# Designing a Minibinder for a Vibrio Exoenzyme S Synthesis Protein C

The target is exoenzyme S synthesis protein C from Vibrio, or possibly one domain of it. Proteins of this family help regulate type III secretion.

Target sequence: MDHREYGWQMNDQYEKLLTNLEILGTLLQESNFAEYENQVISFDYLSYSFQSKFHAVIFEGELVLKVRFETQVFSESVFHFDVLINYFGNISAIDLLVPERNLNYFSSNTIEAYFDRLLGQFLEKSDFYHENSIGDAL

The site combines the target's N-terminal segment and first helix (His3, Arg4, Tyr6, Gly7, Trp8, Met10, Asn11, Tyr14, Glu15, Leu18) with nearby strand residues Ala56, Val57, Ile58, Glu62 and Leu63, plus Met1, Asp2 and Gly61 in loops. It is largely greasy and aromatic, with a few polar and charged spots.

The binder is a 79-residue minibinder. Its third and fourth helices, and the loop between them, face the target.

Starting design: SKKVELTDEFLDKIVEATEKYFNEEGEPDFLKKIGMTKEEYKEDVRELLEDVLEGGYDFDEELLIQIVFHITKKELKAQ

A model of the two together, with the target as the first chain:
């Protein structure tokens, strides 16, 4: 096993993933959809506040960054969706019906529309909206 | 952020997990195919993970295990 070559590859890949996170966060901030600071993307969507955190995982044979967007509703209930970023700058969501797109595809308008579509599907698919909208429904 | 320590106990855990993983994947002889004893493999994993951690990034234990599986799988395919 050529450990030195693989070790350097993992470090180079992780550094690129962090660069791609910076690009995503900057696009979202330039669109006025989100604030981006200290590797945290944050935004309000409808009445819910979301914040991101991330970690690297091996997914389908490659090192990717899993960016988790979380919102807390009613004390300790936490709901989330995940966006994957790969080495090449492709973003996707596994369980949501949005196309995989490279970060260079986006402008401020198109990244905002992409996230609006993600959030619409997330709220629709989870019991999140129905379970947590009792007060809003009235 | 906490850095993972590459103790003998942790490396033994990784090697055992790798043996289980590849046995379940139909590769019970993976060490023979890559030309290593278990002891040689453990030292190779130590050296790999020392290099992975050298960059100072916060790789947790679960990711380090996944990296070992991934790299070993690539080595098997190169045979």
């Amino acid at each position: 096993m050529d450990h030195r070559e693989y070790g350097w590859q993992m470090n180079d890949q992780y550094e690129k993933l962090l660069t791609n996170l910076e690009i995503l966060g900057t696009l979202l901030q330039e669109s006025n959809f989100a604030e981006y600071e200290n590797q945290v993307i944050s935004f309000d969507y409808l009445s819910y506040s979301f914040q991101s955190k991330f970690h690297a995982v091996i997914f389908e044979g490659e090192l990717v960054l899993k960016v988790r967007f979380e919102t807390q509703v009613f004390s300790e209930s936490v709901f989330h969706f995940d966006v994957l970023i790969n080495y090449f700058g492709n973003i996707s969501a596994i369980d949501l019906l949005v196309p995989e797109r490279n970060l260079n595809y986006f402008s401020s308008n198109t990244i905002e529309a992409y996230f609006d579509r993600l959030l619409g599907q997330f709220l629709e698919k989870s019991d999140f909206y129905h379970e947590n909208s009792i007060g809003d429904a009235l | 952020s906490k850095k993972v320590e590459l103790t003998d106990e942790f490396l033994d855990k990784i090697v055992e997990a790798t043996e289980k993983y590849f046995n379940e994947e139909g590769e019970p002889d993976f060490l023979k195919k890559i030309g290593m004893t278990k002891e040689e493999y453990k030292e190779d994993v130590r050296e790999l993970l020392e290099d992975v951690l050298e960059g100072g990034y916060d790789f947790d234990e679960e990711l380090l295990i996944q990296i070992v599986f991934h790299i070993t799988k690539k080595e098997l395919k190169a045979q």

Each design below changes the current lead, and its mutations are kept only if it becomes the new lead. The structures and the outcomes alike come from computer prediction; no experiment has tested them.

## 1. Gly55 and Gln66

Problem: Can the interface take histidine in place of Gly55, at the end of helix 3, together with leucine in place of Gln66 on helix 4?

Solution: This is a much poorer predicted binder, and the lead stays as it was. In the lead, Gly55 makes a backbone hydrogen bond to the target's Asn11, while the Gln66 side chain rests on Ile58 and hydrogen-bonds to its backbone. In the new design the model can't place either residue reliably. Leucine has no polar group to replace glutamine's hydrogen bond, which may contribute, but the pair can't be separated.

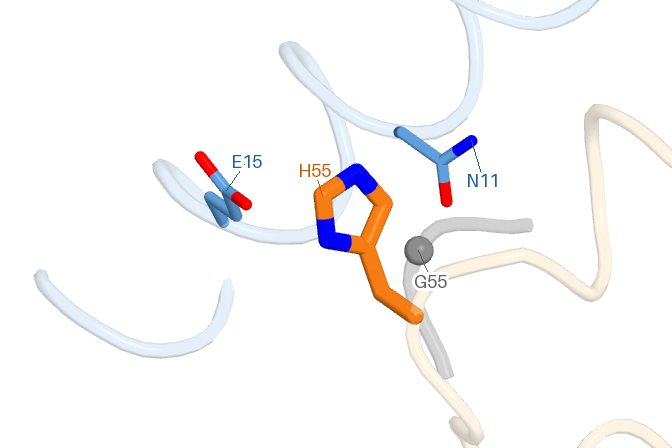
Close-up of histidine in place of the binder's Gly55, near the target's Asn11 and Glu15, with the old side chain in gray, the new one in orange and the target's residues in blue. In every panel, a dashed line is a polar contact in that particular model; some don't hold up in repeat predictions, and the text doesn't count them.

## 2. Glu25 and Ile71

Problem: What do isoleucine in place of Glu25, on helix 1, and tyrosine in place of Ile71, on helix 4, do together?

Solution: Predicted binding is improved, and both mutations carry forward. Residue 25 has no steady contact with the target before or after. Ile71 sits against the target's Met1 and Tyr6; Tyr71 lies against His3 and Tyr6, and its side chain hydrogen-bonds to the backbone of Met1. Nearby, the binder's Ile67 and His70 also pick up contacts with Tyr6. Tyrosine's mix of aromatic and polar character plausibly suits this patch, though the gain belongs to the pair.

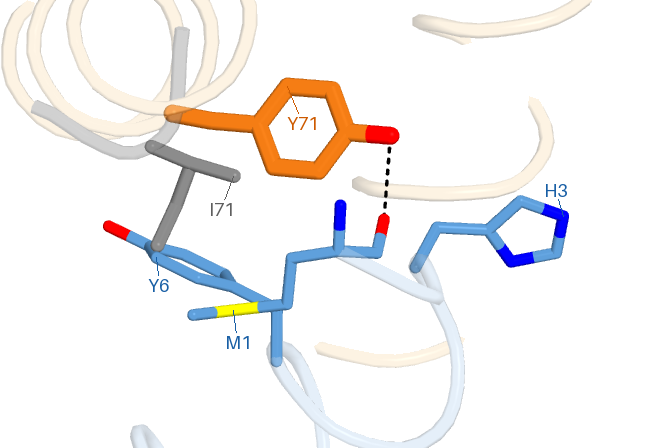
Close-up of tyrosine in place of the binder's Ile71, with the target's Met1, His3 and Tyr6.

## 3. Phe59

Problem: Phe59 sits in the loop between helices 3 and 4. Can asparagine take its place?

Solution: The calculation strongly disfavors the swap, so Phe59 stays. Phenylalanine nestles against the target's Met10 and Tyr14, and asparagine keeps no steady contact with the target. Losses spread to helix 3, where Asp51 lets go of Arg4 and Val52 loses its backbone hydrogen bond to Asn11. A small polar side chain is probably a poor substitute for a large aromatic one against these two residues.

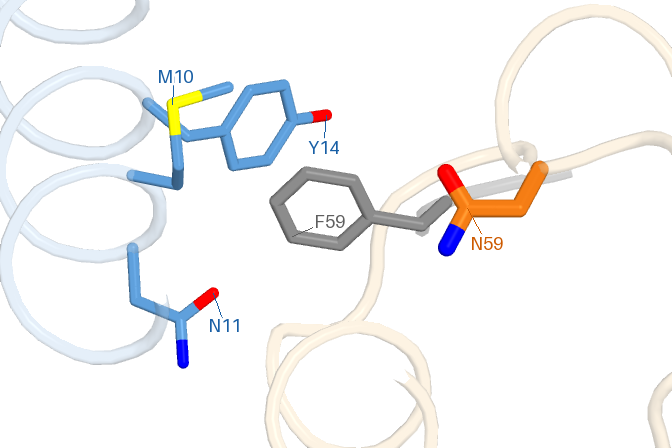
Close-up of asparagine in place of the binder's Phe59, with the target's Met10, Asn11 and Tyr14.

## 4. Tyr57 and Gln66

Problem: How does the lead respond to lysine in place of Tyr57, in the same loop, plus valine in place of Gln66?

Solution: It is predicted to bind far more weakly, and the lead is unchanged. Tyr57 covers a broad stretch of the target's first helix: Asn11, Tyr14, Glu15 and Leu18. Gln66 holds Ile58 as before. With both replaced, neither position is modelled reliably at the interface. Lysine loses the aromatic ring and valine loses the hydrogen-bonding group, so either could be to blame.

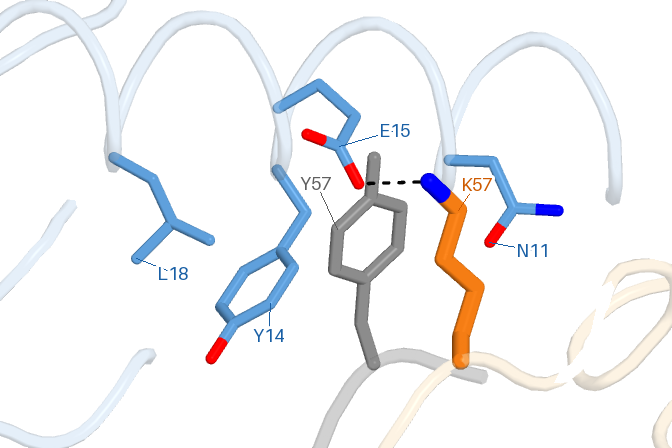
Close-up of lysine in place of the binder's Tyr57, with the target's Asn11, Tyr14, Glu15 and Leu18.

## 5. Asp51

Problem: Does helix 3 need the acidic side chain of Asp51, or will serine do?

Solution: Predicted binding is essentially unchanged, so the lead keeps Asp51. The aspartate's side chain hydrogen-bonds to the backbone of the target's Arg4, and its own backbone bonds to Asn11. Serine shows neither bond and touches His3 instead. The contacts don't explain why losing both costs so little, but the aspartate doesn't look essential.

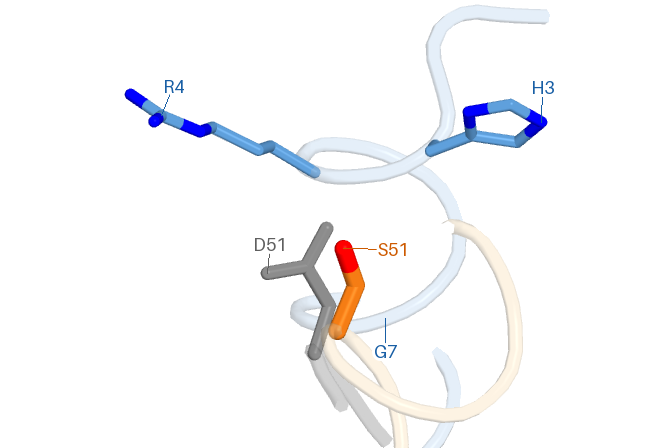
Close-up of serine in place of the binder's Asp51, with the target's His3, Arg4 and Gly7.

## 6. Glu47 and Val52

Problem: What follows from threonine in place of Glu47 and aspartate in place of Val52, both on helix 3?

Solution: The result is a poorer predicted binder, and neither mutation is kept. Residue 47 touches the target's His3 either way. Val52 rests on Met10; Asp52 turns to His3 and Arg4, hydrogen-bonding to His3, while its backbone bond to Asn11 survives. New polar contacts evidently don't make up for the change, perhaps because a charged group replaces a greasy one beside Met10. The two mutations remain entangled.

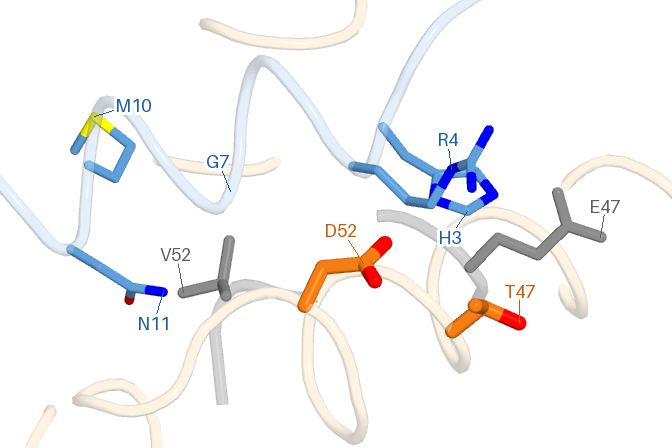
Close-up of aspartate in place of the binder's Val52 and threonine in place of Glu47, with the target's His3, Arg4, Gly7, Met10 and Asn11.

## 7. Leu48 and Leu63

Problem: Can greasy residues be resized, with valine in place of Leu48 on helix 3 and tryptophan in place of Leu63 on helix 4?

Solution: The pair is expected to hurt binding badly, and the lead stands. Yet the direct contacts look intact: residue 48 still meets the target's His3 and Tyr6, and residue 63 still meets Ala56, Val57 and Leu63. What disappears is on helix 3, in Asp51's contacts with Arg4 and Val52's backbone bond to Asn11. Tryptophan's bulk may disturb the fit, but the contacts don't settle it.

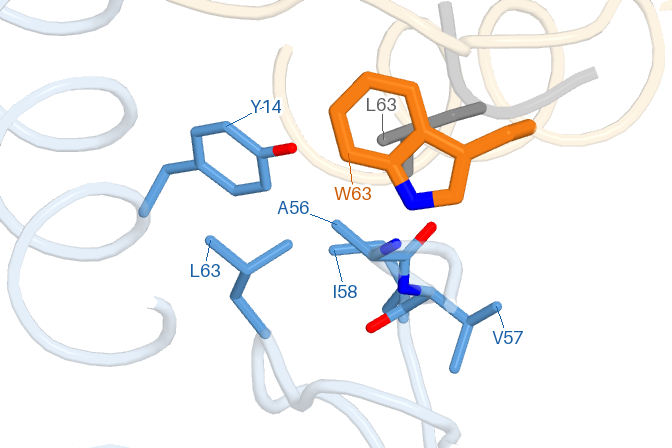
Close-up of tryptophan in place of the binder's Leu63, with the target's Tyr14, Ala56, Val57, Ile58 and Leu63.

## 8. Val52

Problem: What does asparagine in place of Val52 do on its own?

Solution: It makes a much poorer predicted binder, so valine remains. The backbone hydrogen bond to the target's Asn11 is still there, but the side chain leaves Met10 for Gly7. Neighboring Asp51 even gains a salt bridge with Arg4, in exchange for its bond to that residue's backbone. With only one mutation, the drop can be pinned on position 52, and the likely reason is a polar side chain where a greasy one met Met10.

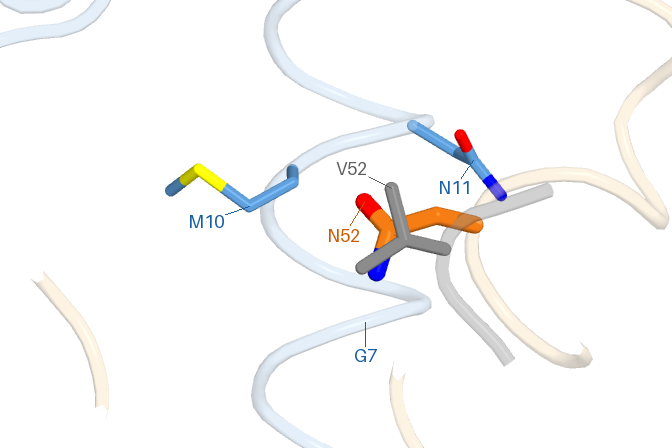
Close-up of asparagine in place of the binder's Val52, with the target's Gly7, Met10 and Asn11.

## 9. Asp58 and Phe59

Problem: Will the loop accept glutamate in place of Asp58 along with leucine in place of Phe59?

Solution: Predicted binding is sharply reduced, and the lead does not change. Asp58 loses its backbone hydrogen bond to the target's Tyr14. Leu59 still touches Tyr14 but no longer Met10. Leucine is greasy but smaller than phenylalanine and not aromatic, which may matter here, though the lost backbone bond could matter as much.

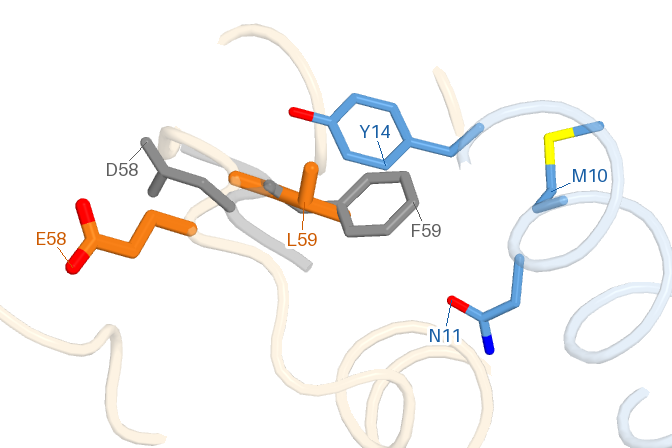
Close-up of leucine in place of the binder's Phe59 and glutamate in place of Asp58, with the target's Met10, Asn11 and Tyr14.

## 10. Glu47 and Gln66

Problem: How does the lead fare with aspartate in place of Glu47 and glutamate in place of Gln66?

Solution: The calculation disfavors this design, and both original residues stay. Asp47 still touches the target's His3. Glu66 still rests on Ile58 but loses the hydrogen bond to its backbone, and the binder's Ile67 drops its contact with Tyr6. Swapping a neutral amide for a negative charge may explain the missing bond, although the shorter acid at 47 may also play a part.

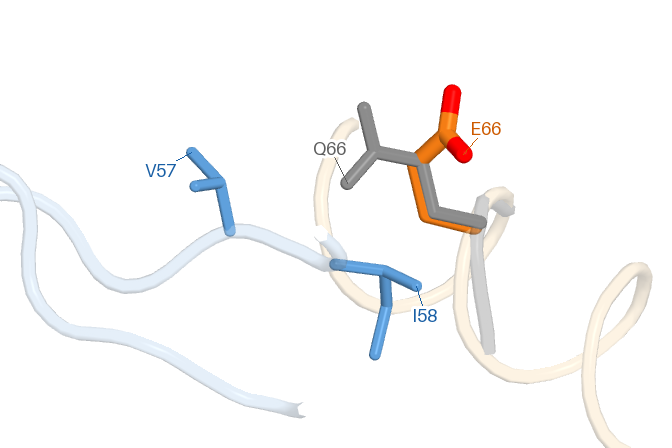
Close-up of glutamate in place of the binder's Gln66, with the target's Val57 and Ile58.

## 11. Asp51 again

Problem: Serine was tried at Asp51. What about valine?

Solution: Valine is predicted to bind more tightly and joins the lead. The side chain's hydrogen bond to the backbone of the target's Arg4 goes, but Val51 now lies against Arg4, Gly7 and Trp8 and keeps the backbone bond to Asn11. The binder's Glu47 also forms a salt bridge with Arg4. Greasy contact with Trp8 is a plausible source of the gain, and it is one that serine did not offer.

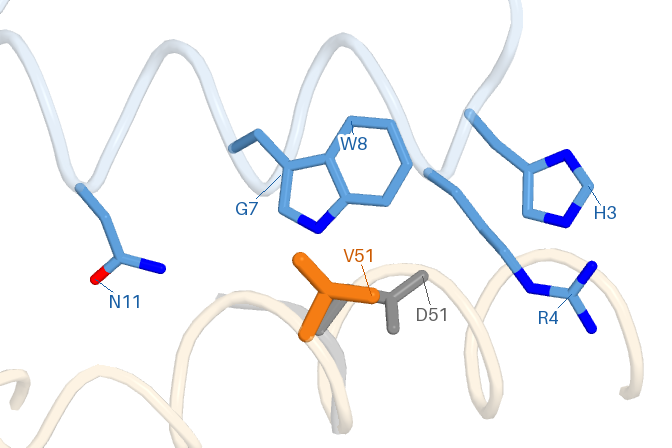
Close-up of valine in place of the binder's Asp51, with the target's His3, Arg4, Gly7, Trp8 and Asn11.

## 12. Tyr57 and Leu63

Problem: How much rests on two side chains, if glycine stands in place of both Tyr57 and Leu63?

Solution: This design is a far poorer predicted binder, and the lead is kept. Tyr57's wide contact with the target's Asn11, Tyr14, Glu15 and Leu18 shrinks to a faint touch on Tyr14. Leu63's contact with Ala56, Val57, Ile58 and Leu63 shrinks to a trace at Ala56. Glycine has no side chain to fill either space, so a loss is unsurprising, but its split between the two is unknown.

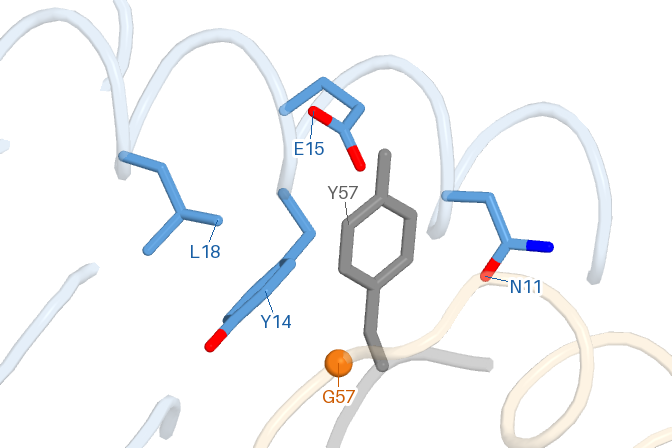
Close-up of glycine in place of the binder's Tyr57, with the target's Asn11, Tyr14, Glu15 and Leu18.

## 13. Leu48 and Val52

Problem: Can helix 3 carry amides at the interface, with asparagine in place of Leu48 and glutamine in place of Val52?

Solution: Predicted binding falls steeply, and the lead remains. Leu48 normally covers the target's His3 and Tyr6, while Val52 touches Gly7 and makes a backbone hydrogen bond to Asn11. After the change, the model offers no trustworthy placement for either. Trading two greasy side chains for polar ones probably weakens this face, with the shares unresolved.

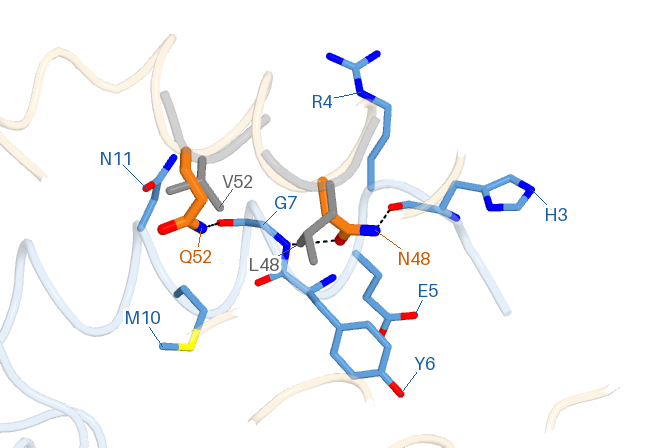
Close-up of asparagine in place of the binder's Leu48 and glutamine in place of Val52, with the target's His3, Arg4, Glu5, Tyr6, Gly7, Met10 and Asn11.

## 14. Phe59 and Val68

Problem: Is methionine a fair stand-in for Phe59, when alanine also replaces Val68 on helix 4?

Solution: The combination is predicted to bind more weakly, so neither mutation is adopted. Met59 keeps the target's Tyr14 but loses Met10, and the binder's Leu63 gives up its contacts with Ile58 and Leu63. Val68 has no steady target contact in either form. Methionine's lack of an aromatic ring may be the weakness, though an indirect effect from position 68 isn't excluded.

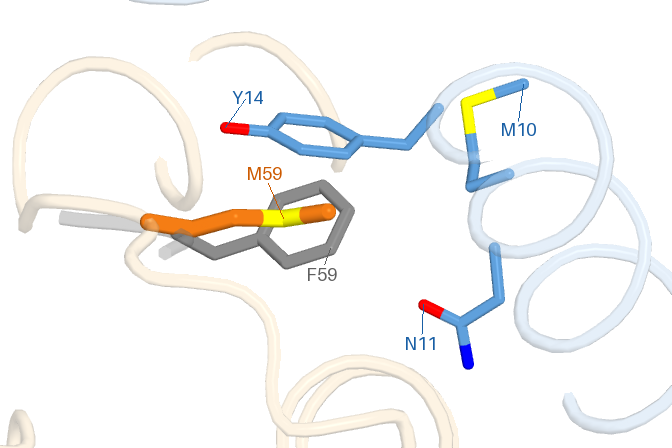
Close-up of methionine in place of the binder's Phe59, with the target's Met10, Asn11 and Tyr14.

## 15. Phe59 and Tyr71

Problem: What if tyrosine replaces Phe59 while leucine replaces Tyr71?

Solution: The prediction hardly moves, and the lead is retained. Tyr59 holds the target's Met10 and Tyr14 and adds a hydrogen bond to Asn11. Leu71 keeps Tyr6 but loses His3. An aromatic ring at 59 preserves the main contacts there; whether a gain at one position hides a loss at the other can't be told.

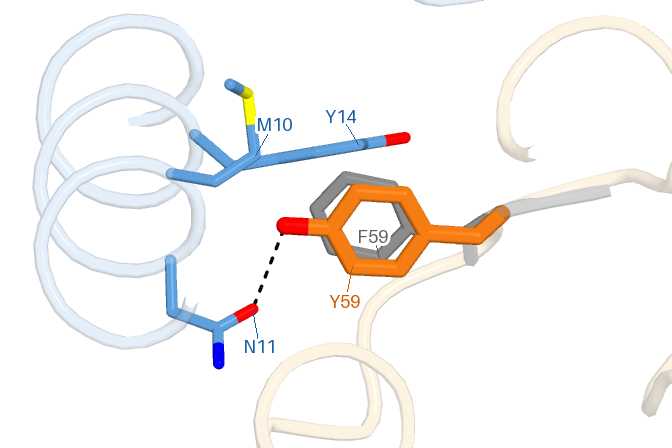
Close-up of tyrosine in place of the binder's Phe59, with the target's Met10, Asn11 and Tyr14.

## 16. Val52 and His70

Problem: What happens with isoleucine in place of Val52 and asparagine in place of His70 on helix 4?

Solution: The pair is favored by the calculation, and both mutations enter the lead. Ile52 touches the target's Gly7 and Met10 and keeps the backbone bond to Asn11. His70 rests on Ile58 and Gly61; Asn70 stays on Gly61, hydrogen-bonding to its backbone and also to Tyr6. A larger greasy side chain and a compact polar one plausibly suit their respective spots, but the credit is shared.

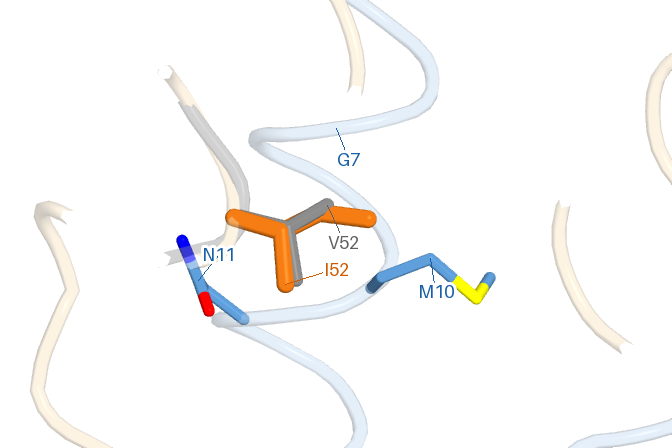
Close-up of isoleucine in place of the binder's Val52, with the target's Gly7, Met10 and Asn11.

## 17. Gly55 and Leu63

Problem: Does the interface tolerate serine in place of Gly55 and aspartate in place of Leu63?

Solution: It is a much poorer predicted binder, and the lead holds. Ser55 gains contact with the target's Asn11. Asp63 trades greasy contact with Ala56, Val57, Ile58 and Leu63 for one hydrogen bond to the backbone of Ala56. A charge among greasy residues is a likely problem, but serine's part is not isolated.

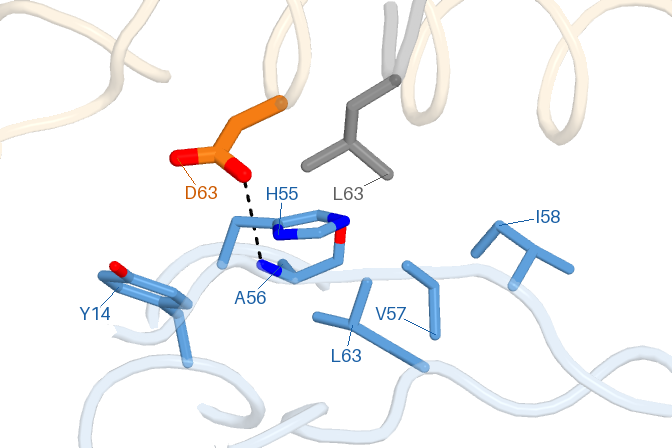
Close-up of aspartate in place of the binder's Leu63, with the target's Tyr14, His55, Ala56, Val57, Ile58 and Leu63.

## 18. Lys74

Problem: Would tyrosine in place of Lys74, late in helix 4, make more of this edge?

Solution: Predicted binding stays about level, so lysine is kept. Lys74 rests on the target's Tyr6, and Tyr74 leans on Met1 instead. One modest contact replaces another, which fits the flat result.

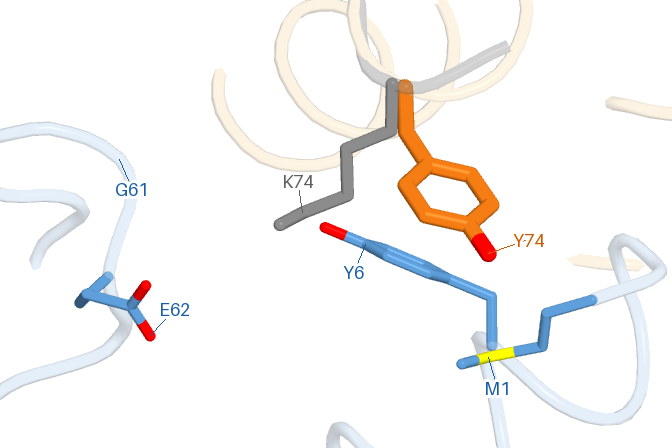
Close-up of tyrosine in place of the binder's Lys74, with the target's Met1, Tyr6, Gly61 and Glu62.

## 19. Glu47 and Leu63

Problem: What is the effect of arginine in place of Glu47 and methionine in place of Leu63?

Solution: The design is expected to bind much more weakly, and the lead is unchanged. Glu47 hydrogen-bonds to the target's His3 and forms a salt bridge with Arg4; Arg47 only rests on His3. Met63 retains every contact Leu63 had. Placing a positive charge near Arg4 is the likelier fault, but the pair leaves room for doubt.

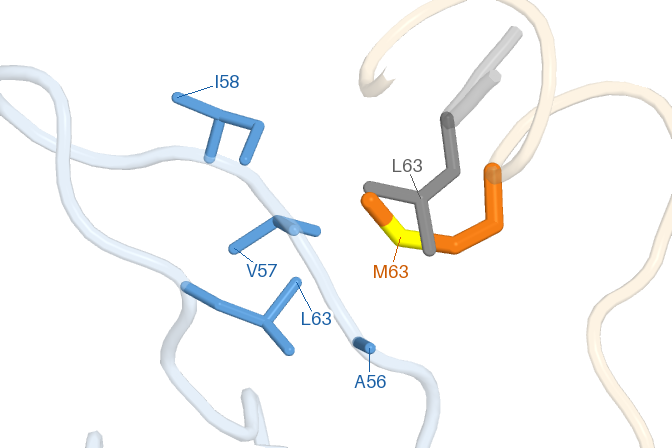
Close-up of methionine in place of the binder's Leu63, with the target's Ala56, Val57, Ile58 and Leu63.

## The final design

The best design overall is the lead from design 16. It carries isoleucine at 25, valine at 51, isoleucine at 52, asparagine at 70 and tyrosine at 71, and is a far better predicted binder than the starting design.

Final sequence: SKKVELTDEFLDKIVEATEKYFNEIGEPDFLKKIGMTKEEYKEDVRELLEVILEGGYDFDEELLIQIVFNYTKKELKAQ

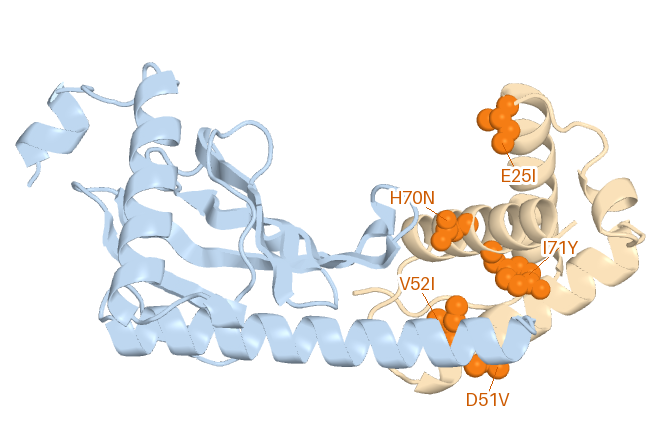
The whole final complex, with the target in pale blue, the binder in pale orange and the side chains that differ from the start as orange spheres.

## What this target wants from a binder

The predictions favor a greasy, well-filled helix 3. Position 52 wants valine or, apparently, isoleucine near the target's Met10: asparagine alone fails badly, and aspartate and glutamine do poorly in pairs. Position 51 prefers valine, facing Trp8, over aspartate or serine. Leu48 is best left alone, though both its replacements were tested in pairs. Glu47 suits His3 and Arg4, and every design that replaces it does worse, always with a partner mutation.

In the loop, position 59 calls for an aromatic side chain against Met10 and Tyr14. Asparagine alone is strongly disfavored, leucine and methionine fare poorly in pairs, and tyrosine holds level in one. Tyr57 looks valuable for its broad reach along the target's first helix, and Gly55 seems best kept, again on paired evidence.

On helix 4, Leu63 fits the pocket around Ala56, Val57, Ile58 and Leu63, and each design that alters it falls far behind. Gln66 appears to earn its place through its hydrogen bond to the backbone of Ile58. Tyrosine at 71 and asparagine at 70 both arrive in improved designs, but neither is proven alone. Position 74 is permissive between lysine and tyrosine.

The main things to avoid are polar or charged side chains at the greasy positions, and lost bulk in the loop. A new hydrogen bond is no guarantee of a better prediction when it costs greasy contact.